# Designing a minibinder for a bacterial Pleckstrin homology domain-containing protein

The target is a Pleckstrin homology domain-containing protein from Ammoniphilus sp. CFH 90114.

Target sequence: MSLQISLHIQERLEKGKSAQLMQMEASSFFHYLEREMSCTDKVYISKKRMFFYCDQVRYDYKLNGNYIVREVDSKGWIEVCLYVKEFDISPTPGGIKIKLIMQRGTTKWQAQTILAYSL

Starting binder: NKQARRRARLARLKKRLAQAIRIFRALLKFGPDDEILLALEPTGRFIFELIEDIRETEREIREGEEAEAQ

All structures and binding outcomes here are computed, not measured.

## Trial 1

Q: Is the F30M version a better binder than the starting design?

A: Yes, it is predicted to be better, and it becomes the baseline. In the binder's first helix, M30 still rests against target G16 and K17 but gives up F30's contact with L13. Binder Q19 also stops packing against target Q23. The flexible methionine may fit more comfortably, though the contacts do not explain the gain.

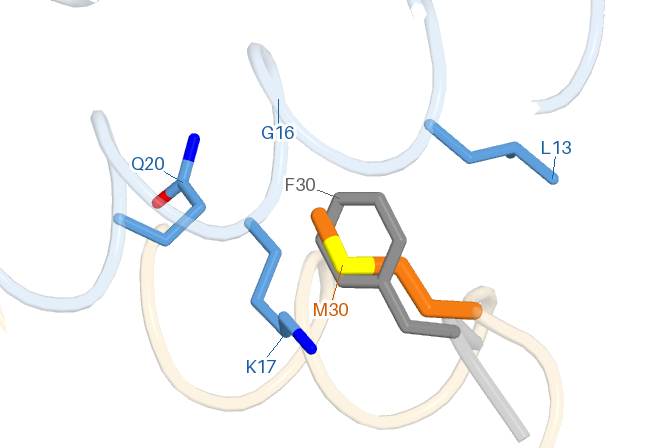
F30M near target L13, G16, K17 and Q20, with the old side chain gray, the new one orange and target residues blue. Only one of the repeated predictions is pictured each time, with dashes for its possible hydrogen bonds; the text goes by what most predictions agree on, which may be fewer bonds.

## Trial 2

Q: How does R5K/L27F/K29A alter recognition of the target?

A: Predicted recognition improves, and all three first-helix mutations carry forward. Binder L27 only grazed target Q20 and L21, whereas the larger F27 sits against both. K5 settles against target L119, and position 29 has no stable contact either way. Binder Q19 regains target Q23, and I23 adds target Q20. Fuller packing probably helps, but no mutation can be credited alone.

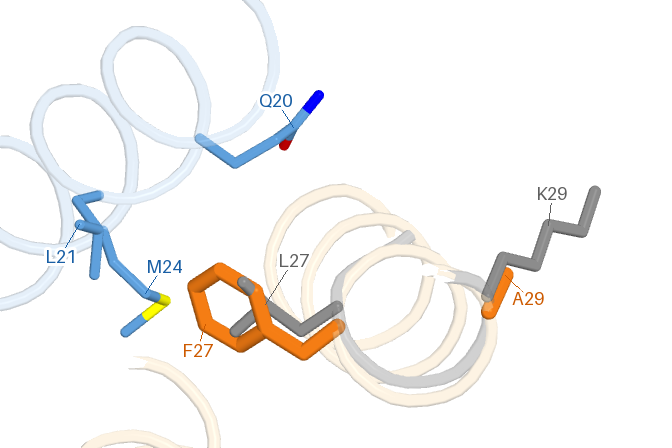
L27F and K29A, with target Q20, L21 and M24.

## Trial 3

Q: In which direction does R12F/D53A move binding?

A: Sharply downward in the prediction, with no reliable bound structure. The mutations remove binder R12's salt bridge to target E34 and, in the second helix, D53's hydrogen bond to target H31. Nonpolar replacements can make neither, so either loss could be responsible.

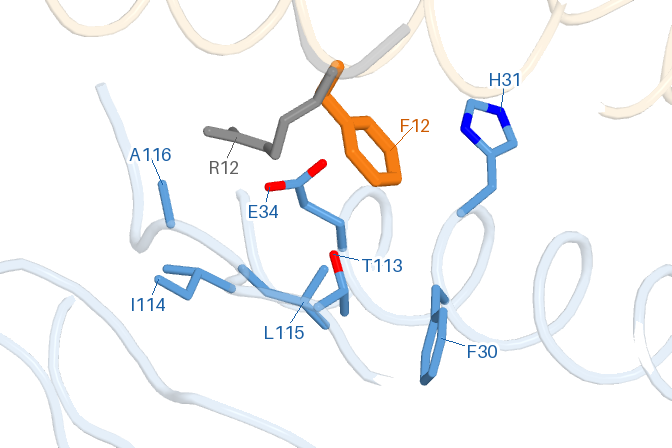
R12F overlaid on the baseline pose, near target F30, H31 and E34.

## Trial 4

Q: Would you expect Q19I/F27L/F46K to help the binder engage?

A: No, it should hinder engagement severely, and the model cannot place the binder with confidence. Isoleucine cannot reproduce binder Q19's hydrogen bond to target S27, and leucine shrinks position 27 again. Lysine brings charge to the second helix where F46 covered target M24, S27, S28 and H31. The three effects cannot be separated.

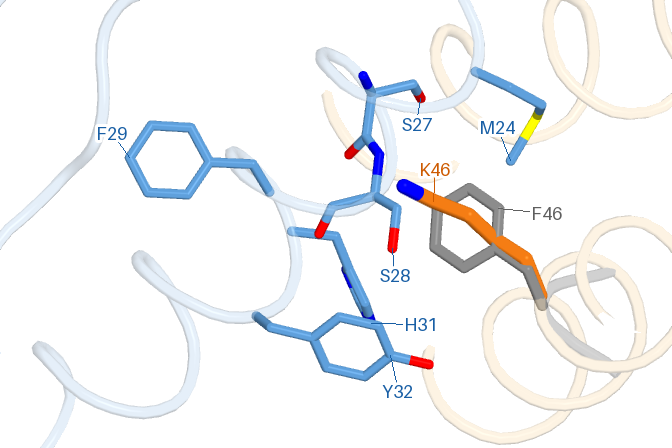
F46K overlaid on the baseline pose, near target M24, S27, S28, H31 and Y32.

## Trial 5

Q: Does Q19M/F27Y/D53S make a better binder than the baseline?

A: No, it is predicted to be much poorer, with no dependable pose. Methionine lacks the amide that bonded to target S27, tyrosine adds a hydroxyl near target L21, and serine may be too short to reach target H31. Any of these could contribute.

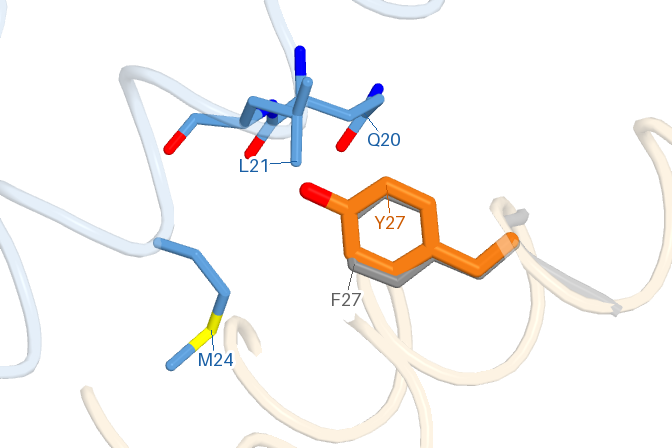
F27Y overlaid on the baseline pose, near target Q20, L21 and M24.

## Trial 6

Q: What does R9Y/R55Q do to recognition?

A: Predicted recognition improves, making this the baseline. Binder R9, in the first helix, had no lasting contact, but Y9 lies against target E34 and L119. Binder K5 gains a hydrogen bond to the backbone of target Y117, and D53 now touches target R35. Position 55, in the second helix, stays off the interface. The ring is the likelier cause, although this trial does not isolate it.

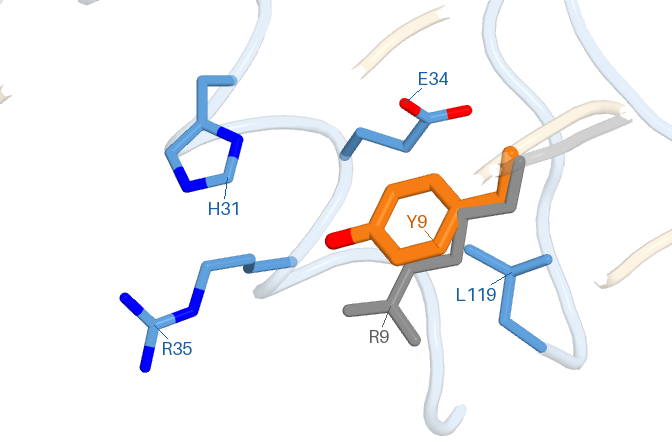
R9Y with target H31, E34, R35 and L119.

## Trial 7

Q: Which way does binding shift with R16V/F27W/D33P?

A: Predicted binding drops steeply. Binder R16 hydrogen-bonded to target H31 and paired with E34, while V16 merely brushes target S27. In the binder's loop, P33 touches target K17 but lacks D33's salt bridge to it.

W27 adds a hydrogen bond to target Q20 and contact with M24, yet binder A26 and M30 lose Q20, and Q19 loses its bond to target S27. The larger ring apparently cannot offset these losses.

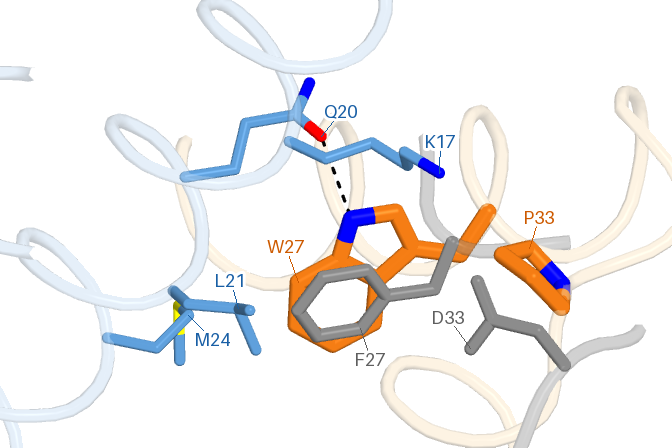
F27W and D33P, with target K17, Q20, L21 and M24.

## Trial 8

Q: Should F46K/D53E help engagement?

A: No, it is expected to hinder it greatly, and no trustworthy complex emerges. Lysine again replaces the ring that covered the target helix from M24 to Y32. Glutamate keeps binder D53's charge, but its length may disturb the bonds to target H31 and R35. F46K is a plausible culprit, though it is never tested alone.

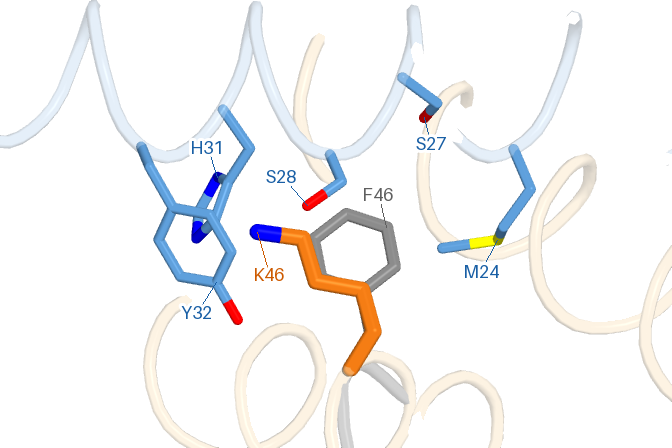
F46K overlaid on the baseline pose, near target M24, S27, S28, H31 and Y32.

## Trial 9

Q: Is the F27E version better than the baseline?

A: No, predicted binding is far poorer, and the pose becomes uncertain. This mutation alone suffices. It swaps the ring lying against target Q20 and L21 for a charged group, which is probably costly to bury beside a leucine.

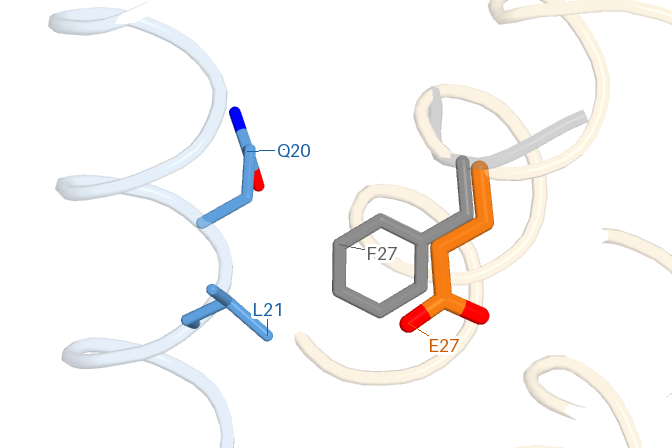
F27E overlaid on the baseline pose, near target Q20 and L21.

## Trial 10

Q: How does K5Y/Y9L/F46H affect recognition?

A: Predicted recognition worsens greatly, leaving no credible pose. Binder K5, which bonded to the backbone of target Y117, is replaced, as is the Y9 ring against target E34 and L119. Histidine keeps a ring at binder position 46, but a smaller, more polar one. The blame cannot be assigned.

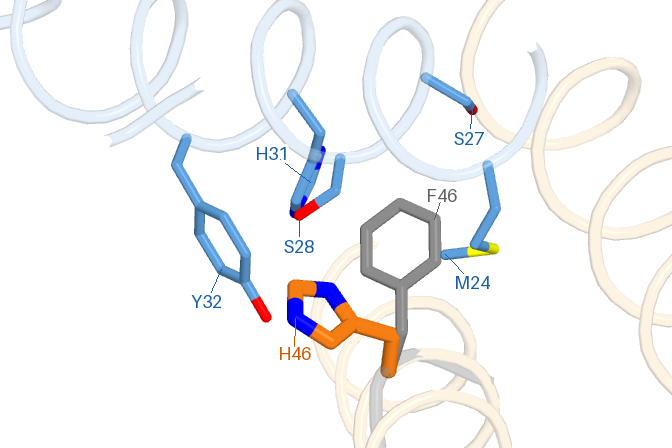
F46H overlaid on the baseline pose, near target M24, S27, S28, H31 and Y32.

## Trial 11

Q: Does binding move up or down with F27S/M30D/E35Y?

A: Far down, by prediction. Binder S27 loses hold of target Q20 and L21, and D30 only skims target K17. Binder Q19 and A26 lose packing too.

In the second helix, Y35 touches target L21 and hydrogen-bonds to R104. It removes a like-charge pairing with target E14, but sacrifices salt bridges to K17 and R104. The lost packing and ion pairs seem to outweigh the gains.

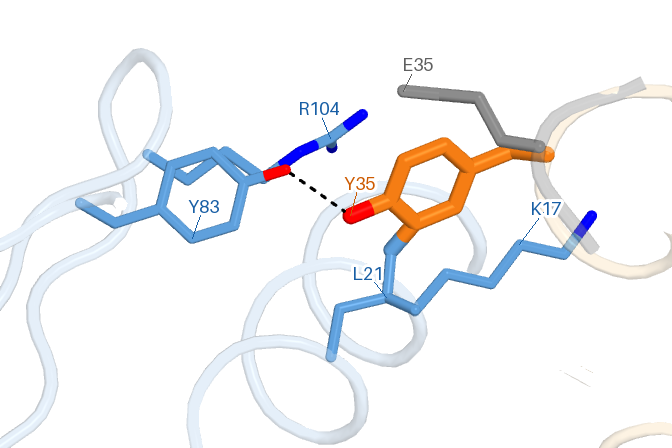
E35Y with target K17, L21, Y83 and R104.

## Trial 12

Q: Would you expect F27P/E35Q/D53Y to aid engagement?

A: No, it should hinder it badly, and the binder finds no convincing position. Proline removes the F27 ring and may distort the first helix. The other mutations neutralize the binder acids that paired with target K17, R104 and R35. Each is a possible cause.

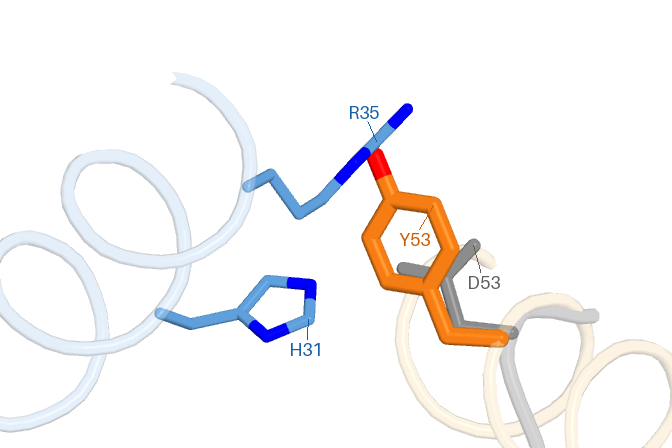
D53Y overlaid on the baseline pose, near target H31 and R35.

## Trial 13

Q: Is Y9H/Q19L an improvement on the baseline?

A: No, it is modelled as a much poorer binder, without a reliable pose. Histidine offers target E34 and L119 a smaller ring, and leucine cannot hydrogen-bond to target S27. Either could matter.

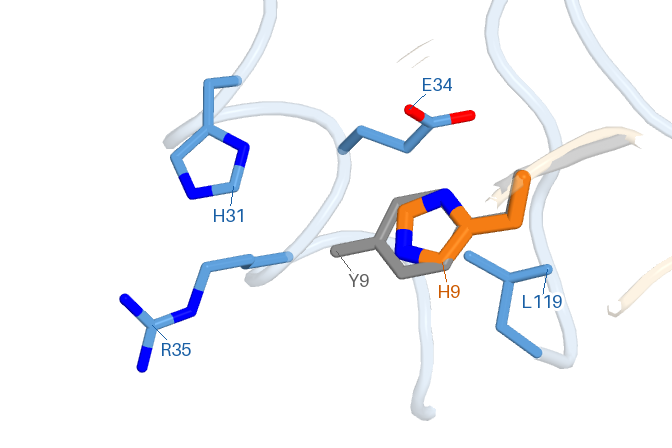
Y9H overlaid on the baseline pose, near target H31, E34, R35 and L119.

## Trial 14

Q: How does Y9W change recognition?

A: Predicted recognition is far worse, with no dependable complex. An aromatic ring is evidently not enough here. Tryptophan is bulkier and lacks the hydroxyl, so it may not fit against target E34 and L119 as tyrosine does.

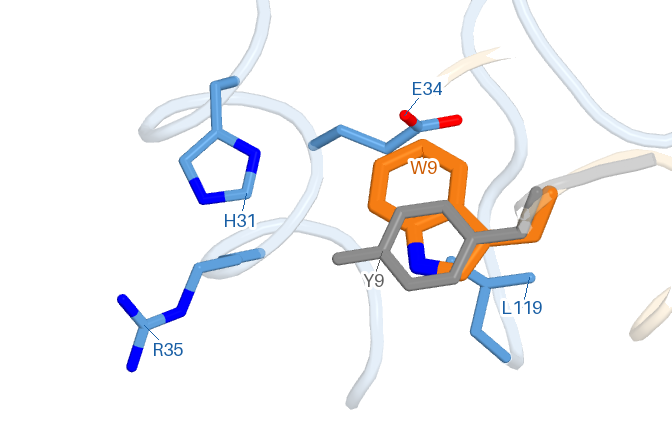
Y9W overlaid on the baseline pose, near target H31, E34, R35 and L119.

## Trial 15

Q: What direction does binding take with K5A/E49D?

A: Strongly downward in the model. Binder A5 loses the bond to target Y117's backbone and scarcely reaches L119. In the second helix, D49 keeps E49's charge but loses its hydrogen bond and packing with target Y32. Binder R16 also loses its bond to target H31. Both replacements are shorter, suggesting that reach matters at one or both sites.

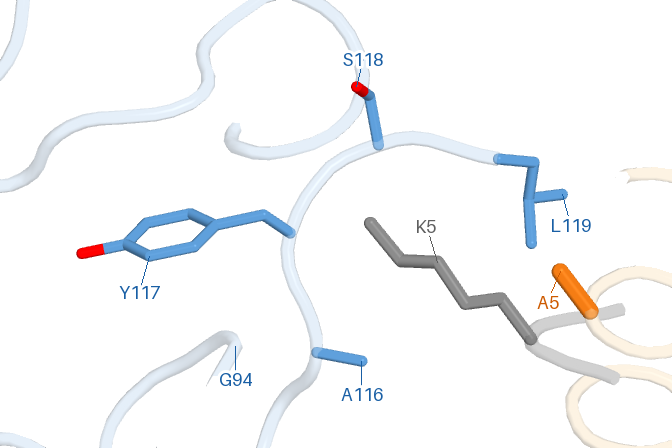
K5A with target A116, Y117, S118 and L119.

## Trial 16

Q: Should Y9R help the binder engage?

A: No, it is expected to hinder engagement severely, and the pose is unreliable. Arginine could in principle pair with target E34, but it made no stable contact in the earlier designs. Because binder Q55 remains, this reversal points to Y9 as the source of the gain in trial 6.

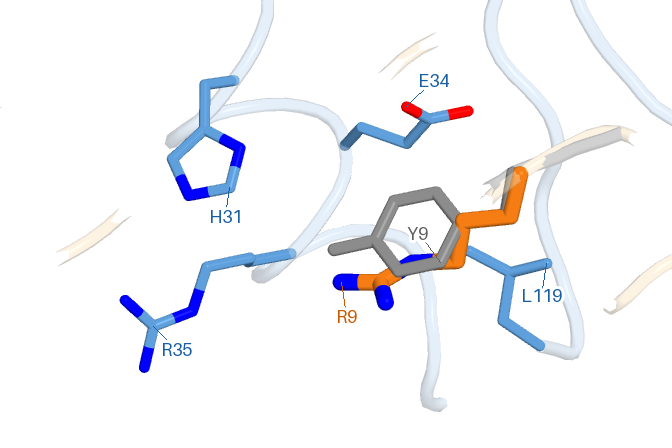
Y9R overlaid on the baseline pose, near target H31, E34, R35 and L119.

## What the target wants

The best design, from trial 6, carries R5K/R9Y/L27F/K29A/F30M/R55Q. It is predicted to bind far better than the start, with a confidently modelled interface.

Final binder: NKQAKRRAYLARLKKRLAQAIRIFRAFLAMGPDDEILLALEPTGRFIFELIEDIQETEREIREGEEAEAQ

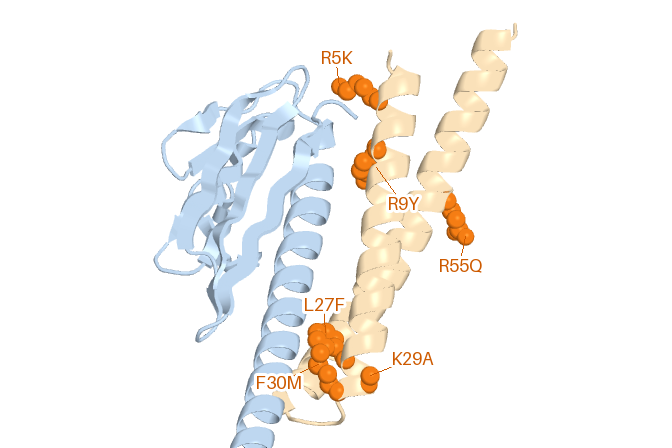
The final complex, with the target pale blue, the binder pale orange and side chains that differ from the start as orange spheres.

The predictions most directly favor three binder side chains: tyrosine at 9 against target E34 and L119, phenylalanine at 27 against target Q20 and L21, and methionine at 30 against target K17 and Q20. Binder I23 and F46 extend the nonpolar cover along that target helix, and F46 is never replaced without a predicted loss, though always alongside other mutations.

On similar combined evidence, the predictions favor keeping the binder's polar contacts. Basic R12 and R16 meet target E34, while acidic D33 and E35 meet target K17, with E35 also reaching R104. Binder D53 pairs with target H31 and R35. Binder K5, Q19 and E49 hydrogen-bond to target Y117's backbone, S27 and Y32, respectively.

The predictions disfavor negative charge at binder position 27 and tryptophan or arginine at 9. Less directly, they warn against shortening the polar side chains or trading their salt bridges for extra bulk.